Mutating a minibinder against a DUF1878 family protein

The binder covers a largely helical surface, edged by loops, on a DUF1878 family protein from Neobacillus. It has 63 residues and meets the target through its second and third helices. All structures and effects described here come from computer prediction, not measurement.

Target sequence: MDKYEMLAEKINMLEFHQKLLLEVVDHPSKKFTRLIIESGLSESEVNHFYSICDKLSKKLEEQKAEGYVYFHPLFDELSISMPDKLDIGQTIKACLSQNLYKSLFQEFEKVIEPS

Starting binder: SRAREALERVIALPRELGLDEIVPPVERSFEAVVAAYGDDPRAISKWRELQLSHIVRMLRARQ

In silico complex, binder last:
């Protein structure tokens, strides 16, 4: 069995185990964790996302204190920095469901109007 | 510069449509993107798409 076949078998096994673990895990309080898994985000990409959310949360508080009422620029910063495989609408809802960056994503929910 | 040209094109439309109130947020968004990405064509293109989406959303809110 060559290297590519051995790696492909390992990857298939890991994907199968991932699928089984998702069936075992209680999903109601883990929507963002599930989104990470289903979207295929690496740990580096997740850490980058948290870093950006931390930065933007601080900017939001500062801008609110300065009397800003339009926060589209912060939404744009997040949207441009996110991996294309991660849907911004799903991300907002998932983070709110886990109370991650609540103030930030409550503002961003207003930017994305219900269709 | 190419980035500056993109800004000028994007802000022209709100001014023509009477949405002057969104020009300052558009300029702030532009400054943040250029500070982070410079003239990167992918970042500027994505930024432009976001601005158009915001403009459409604001036009719908008037009706």
């Amino acid at each position: 069995m060559d290297k590519y076949e051995m790696l492909a078998e390992k990857i298939n096994m890991l994907e199968f185990h991932q699928k089984l673990l998702l069936e075992v895990v209680d999903h109601p309080s883990k929507k963002f964790t599930r989104l990470i898994i289903e979207s295929g985000l690496s740990e580096s990409e997740v850490n980058h996302f948290y870093s950006i959310c931390d930065k933007l949360s601080k900017k939001l508080e500062e801008q609110k204190a300065e009397g800003y009422v339009y926060f589209h620029p912060l939404f744009d910063e997040l949207s441009i920095s996110m991996p294309d495989k991660l849907d911004i609408g799903q991300t907002i809802k998932a983070c709110l469901s886990q109370n991650l960056y609540k103030s930030l994503f409550q503002e961003f929910e207003k930017v994305i109007e219900p269709s | 510069s190419r980035a500056r040209e993109a800004l000028e094109r994007v802000i022209a439309l709100p001014r023509e449509l009477g949405l002057d109130e969104i020009v300052p947020p558009v300029e702030r968004s532009f400054e943040a993107v250029v500070a982070a990405y410079g003239d990167d064509p992918r970042a500027i293109s994505k930024w432009r798409e976001l601005q158009l989406s915001h403009i459409v959303r604001m036009l719908r809110a008037r009706q």

Each design adds mutations to the best design so far, initially the starting binder, and is compared with it.

1. What follows from p.Glu8Asp, p.Pro24Ala and p.Pro25Thr, when only Pro25, in helix 2, steadily touches the target, at Tyr70 and Pro73? The design underperforms badly in silico and cannot be placed reliably. Replacing neighbouring prolines may alter the backbone, but no single mutation can be blamed.

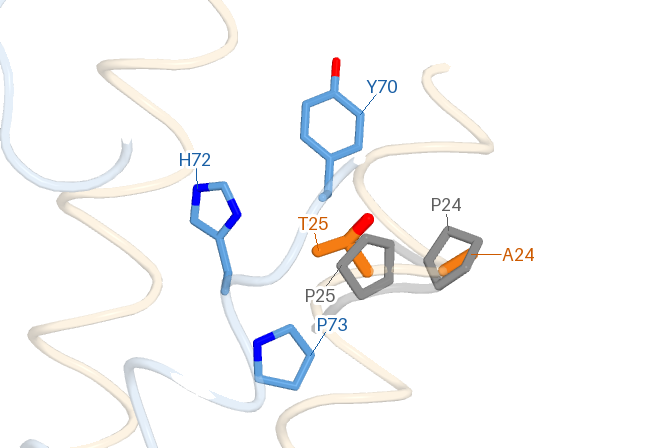
Binder mutations p.Pro25Thr and p.Pro24Ala (old side chains gray, new orange) near target Tyr70, His72 and Pro73 (blue). These views use one predicted model apiece and draw its polar contacts as dashes; the description keeps to bonds found in a majority of the models.

2. How do p.Glu21Tyr, p.Lys46Phe and p.Arg57Tyr fare? Glu21 grazes target Tyr70. In helix 3, Lys46 touches target Ile80, hydrogen-bonds to the Ser79 backbone and forms a salt bridge with Asp84, while Arg57 contacts target Val111 and bonds to its backbone. The modelled interface deteriorates sharply, leaving no trustworthy pose. Phenylalanine cannot make lysine's polar bonds, which may contribute.

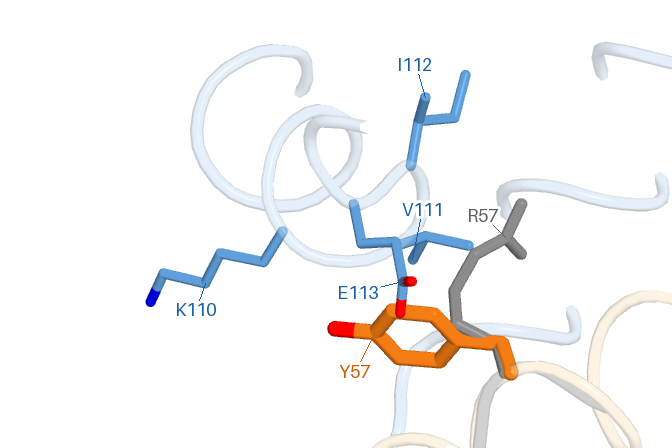
p.Arg57Tyr, overlaid on the earlier pose, near target Lys110, Val111 and Ile112.

3. What about p.Ala32His, p.Lys46Leu and p.His54Glu? Ala32 rests against target Glu77, Lys46 reaches target Asp84, and His54 lies against target His72 and Phe75 while hydrogen-bonding to Asp76. The design comes out far behind in the prediction, its placement uncertain. Glutamate would plausibly repel target Asp76, and leucine cannot form a salt bridge.

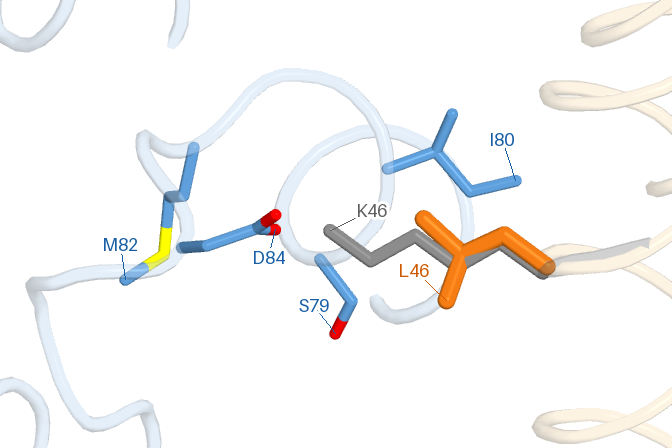
p.Lys46Leu, overlaid on the earlier pose, near target Ser79, Ile80 and Asp84.

4. What do p.Arg28Met, p.Ser29Thr and p.Arg57Tyr do? Arg28 lies along target Tyr68 and Pro73 and bonds to the Tyr70 backbone, Ser29 touches target Pro73 and bonds to Asp76, and Arg57 meets target Val111. The design underperforms heavily in silico, with no dependable pose. One possible cost is that methionine lacks arginine's hydrogen-bond donors.

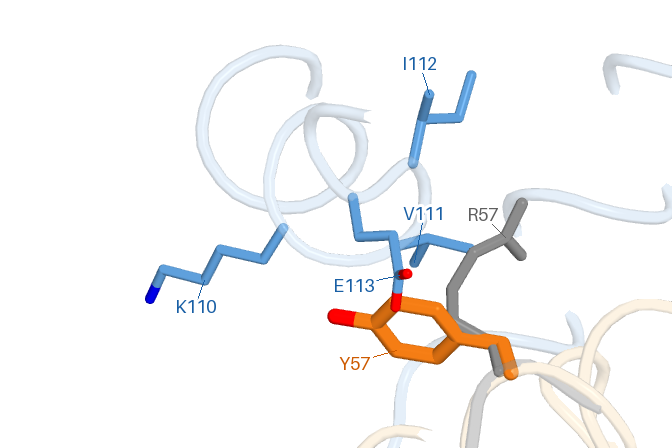
p.Arg57Tyr, superimposed on the earlier pose, beside target Val111, Ile112 and Glu113.

5. Where do p.Pro25Arg, p.Ala32Leu and p.Lys46Glu lead, given that the old residues meet target Tyr70, Glu77 and Asp84 respectively? The modelled interface deteriorates severely and the binding position becomes unclear. Reversing the charge next to target Asp84 is a likely factor, though both other side chains also grow.

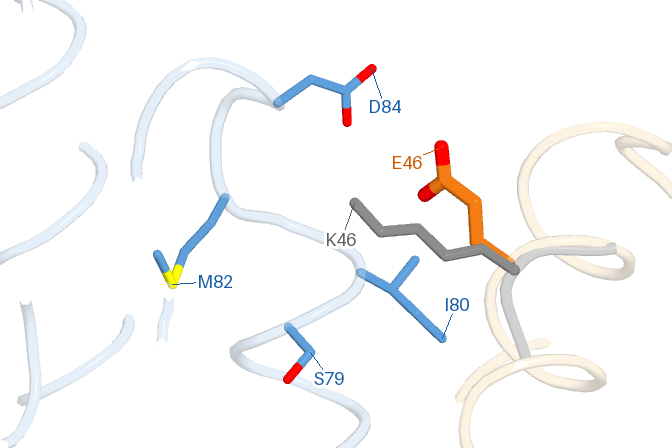
p.Lys46Glu, overlaid on the earlier pose, near target Ile80, Met82 and Asp84.

6. What happens with p.Glu21Phe, p.Lys46Trp and p.Leu50Asp? Glu21 skims target Tyr70, Lys46 pairs with target Asp84, and Leu50, in helix 3, nestles against target Asp76, Ser79 and Ile80. The design comes out well behind in the prediction and finds no convincing placement. Aspartate probably suits neither the greasy isoleucine nor the acid beside it.

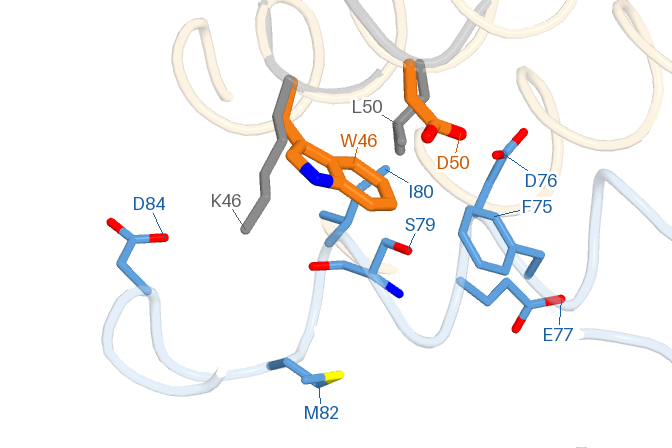
p.Lys46Trp and p.Leu50Asp, overlaid on the earlier pose, near target Asp76, Ile80 and Asp84.

7. What follows from p.Leu7Phe, p.Arg9Glu and p.Arg57Asn? Leu7 and Arg9, in helix 1, make no lasting target contact, while Arg57 bonds to the backbone of target Val111. The design outperforms the starting binder by a wide margin in silico and becomes the best design so far. Asn57 touches target Pro114, and binder Arg42 gains hydrogen bonds to the backbone of target Ile80 and Met82. The shorter asparagine may let helix 3 settle differently, although Phe7 and Glu9, still away from the target, could act through the fold.

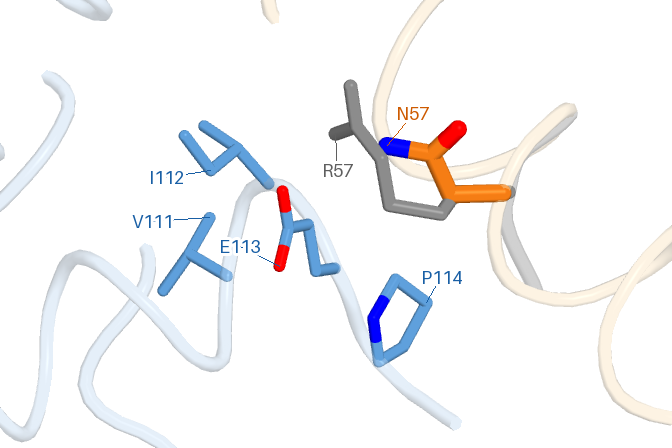
p.Arg57Asn near target Val111, Glu113 and Pro114.

8. How do p.Arg42Pro, p.Leu50Phe and p.Ala61Val fare? Besides its backbone bonds, Arg42 forms a salt bridge with target Asp84. Leu50 sits against target Ile80, and Ala61 brushes target Ser115. The modelled interface deteriorates greatly, and no reliable pose emerges. Proline cannot supply arginine's bonds and may disturb helix 3, while phenylalanine may crowd the target.

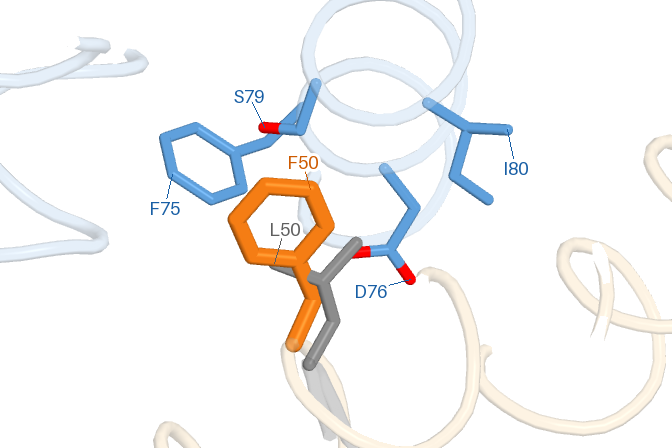
p.Leu50Phe, overlaid on the earlier pose, near target Phe75, Asp76 and Ile80.

9. What about p.Leu50Lys, p.Gln51His and p.His54Tyr? All three old residues meet target Asp76, Leu50 through packing and the others through hydrogen bonds. The design underperforms markedly in silico, its position unresolved. Lysine might seem a match for an acid, but the combined changes probably upset a closely fitted cluster.

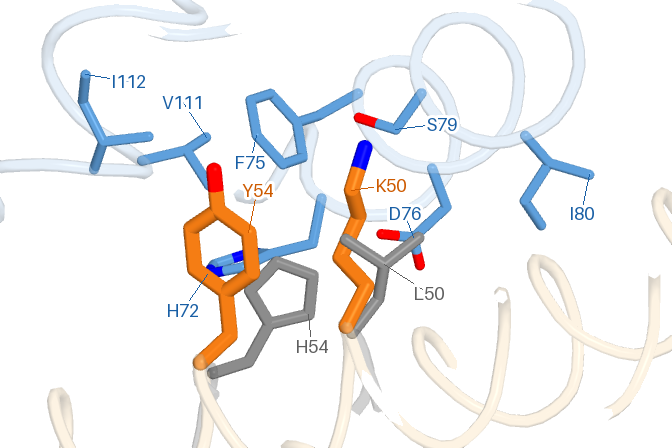
p.Leu50Lys and p.His54Tyr, overlaid on the earlier pose, near target His72, Asp76 and Ile80.

10. What do p.Arg28Ile, p.Ala32Arg and p.Ala43Ser do? Arg28 bonds to the target Tyr70 backbone, Ala32 touches target Glu77, and Ala43 only grazes target Ile80. This design comes out far behind in the prediction, with no credible placement. Isoleucine cannot keep the bond, and any attraction between Arg32 and the target's glutamate apparently fails to rescue the combination.

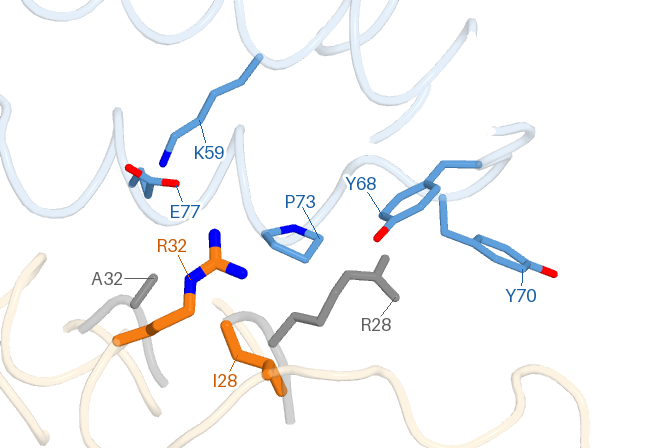
p.Arg28Ile and p.Ala32Arg, overlaid on the earlier pose, near target Tyr68, Tyr70 and Glu77.

11. Where do p.Leu50Tyr, p.Gln51Phe and p.Ala61His lead? Leu50 and Gln51 both meet target Asp76, and Ala61 lies lightly against target Ser115. The modelled interface deteriorates drastically and the pose is uncertain. The rings may be too bulky, and phenylalanine offers no replacement for glutamine's hydrogen bond.

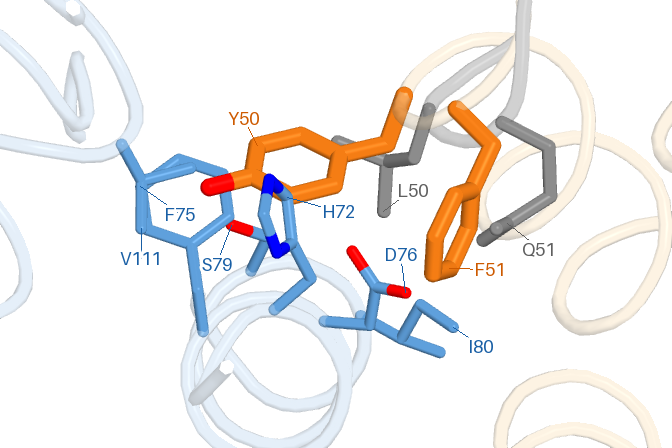
p.Leu50Tyr and p.Gln51Phe, overlaid on the earlier pose, near target Phe75, Asp76 and Ile80.

12. What happens with p.Arg28Tyr, p.Ser29Ile and p.Ala32Leu, where helix 2 meets target Tyr68, Tyr70, Pro73, Asp76 and Glu77? The design underperforms badly in silico and cannot be positioned with confidence. Isoleucine lacks the hydroxyl that bonds to target Asp76, and greasier side chains probably suit this acidic patch poorly.

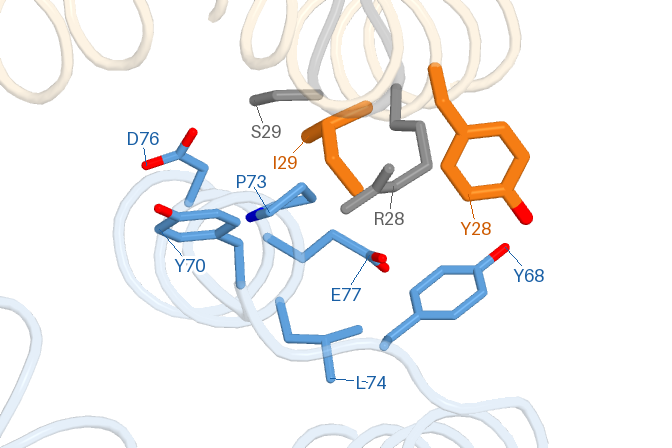
p.Ser29Ile and p.Arg28Tyr, overlaid on the earlier pose, near target Tyr70, Pro73 and Asp76.

13. How do p.Ala43Val, p.Lys46His and p.Asn57Met fare? Ala43 skims target Ile80, Lys46 now simply rests on it, and Asn57 touches target Pro114. The design comes out a long way behind in the prediction, without a dependable pose. Crowding near the isoleucine is possible, but the contacts do not settle the cause.

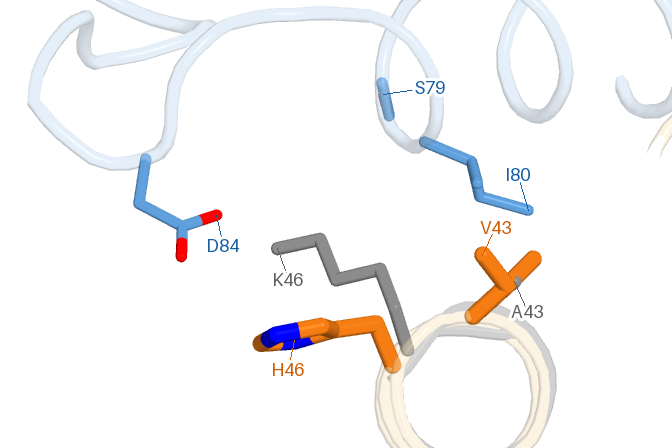
p.Lys46His and p.Ala43Val, overlaid on the earlier pose, near target Ser79, Ile80 and Asp84.

14. What about p.Arg28Phe, p.Leu50Phe and p.Gln51Met? Arg28 bonds to the target Tyr70 backbone, Leu50 contacts target Ile80, and Gln51 bonds to target Asp76. The modelled interface deteriorates steeply, leaving the placement in doubt. The nonpolar replacements at 28 and 51 cannot make those bonds, which probably matters.

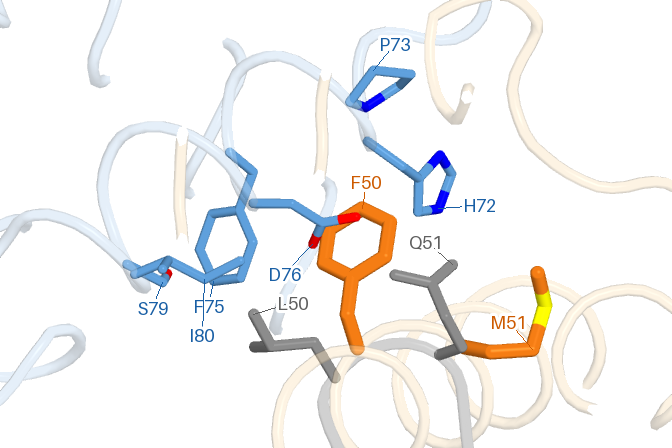
p.Leu50Phe and p.Gln51Met, overlaid on the earlier pose, near target Phe75, Asp76 and Ile80.

15. What follows from p.Pro25Thr, p.Val26Thr and p.Val56Ala? Pro25 touches target Tyr70 and Pro73, while neither valine has a steady target contact. The modelled interface improves, making this the best design so far. Thr25 keeps those partners and adds target His72, while Thr26 and Ala56 stay clear. Binder Ile22 gains target Tyr70 and binder Ala61 gains target Pro114, although Ala32 loses target Glu77 and Arg42 its bond to target Met82. A small shift in seating may explain the gain. Since design 1 also carried p.Pro25Thr, the accompanying changes evidently matter.

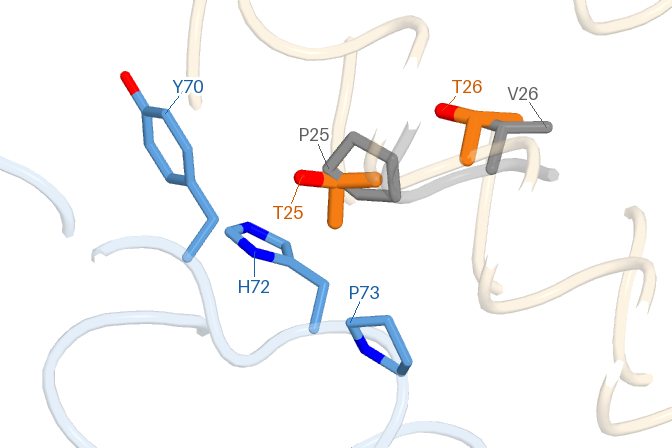
p.Pro25Thr and p.Val26Thr near target Tyr70, His72 and Pro73.

16. What do the reversions p.Thr25Pro, p.Thr26Val and p.Asn57Arg do? Thr25 touches target Tyr70, His72 and Pro73, Thr26 has no lasting partner, and Asn57 meets target Pro114. The design comes out behind in the prediction. Pro25 keeps all of threonine's partners, so the His72 contact does not require threonine, and Val26 stays clear. Arg57 returns to target Val111. Binder Ile22 moves from target Tyr70 to His72, Ala32 regains target Glu77, and Ala61 loses target Pro114. Lost packing against that proline may contribute, but no reversion is tested alone.

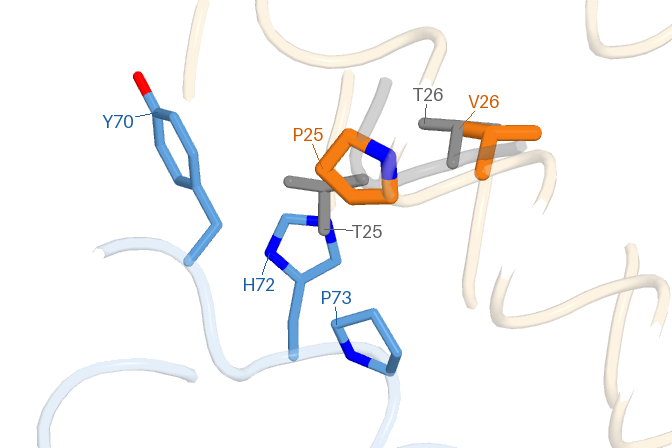
p.Thr25Pro and p.Thr26Val near target Tyr70, His72 and Pro73.

Design 15 is the best overall, with a confidently predicted interface, and far outperforms the starting binder in silico. It carries p.Leu7Phe, p.Arg9Glu, p.Pro25Thr, p.Val26Thr, p.Val56Ala and p.Asn57Arg's reverse, p.Arg57Asn.

Final binder: SRAREAFEEVIALPRELGLDEIVPTTERSFEAVVAAYGDDPRAISKWRELQLSHIANMLRARQ

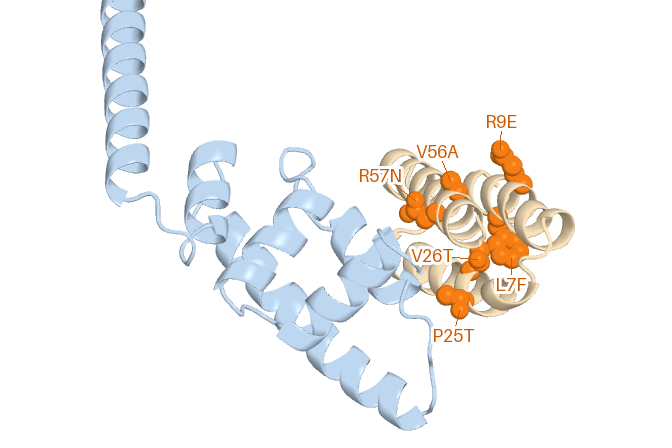
The whole final complex, target pale blue and binder pale orange, with side chains that differ from the start as orange spheres.

The predictions favor hydrogen-bonding partners for target Asp76, supplied by binder Ser29, Gln51 and His54, and nonpolar packing around target Ile80, supplied by Val33, Tyr37, Trp47, Leu50 and probably the stem of Lys46. They favor arginine at binder position 28, for the target Tyr70 backbone, and at 42, for the target Ile80 backbone and Asp84. At the edges, compact side chains fare best: binder Thr25 by target Tyr70 and Pro73, and Asn57 and Ala61 by target Pro114.

Because the mutations come in groups, these preferences remain inferences. The predictions argue against acids near target Asp76 or Asp84, larger side chains at binder position 32, rings or charges in place of Leu50, replacing Lys46, and trading the binder's hydrogen-bond donors for hydrophobic bulk.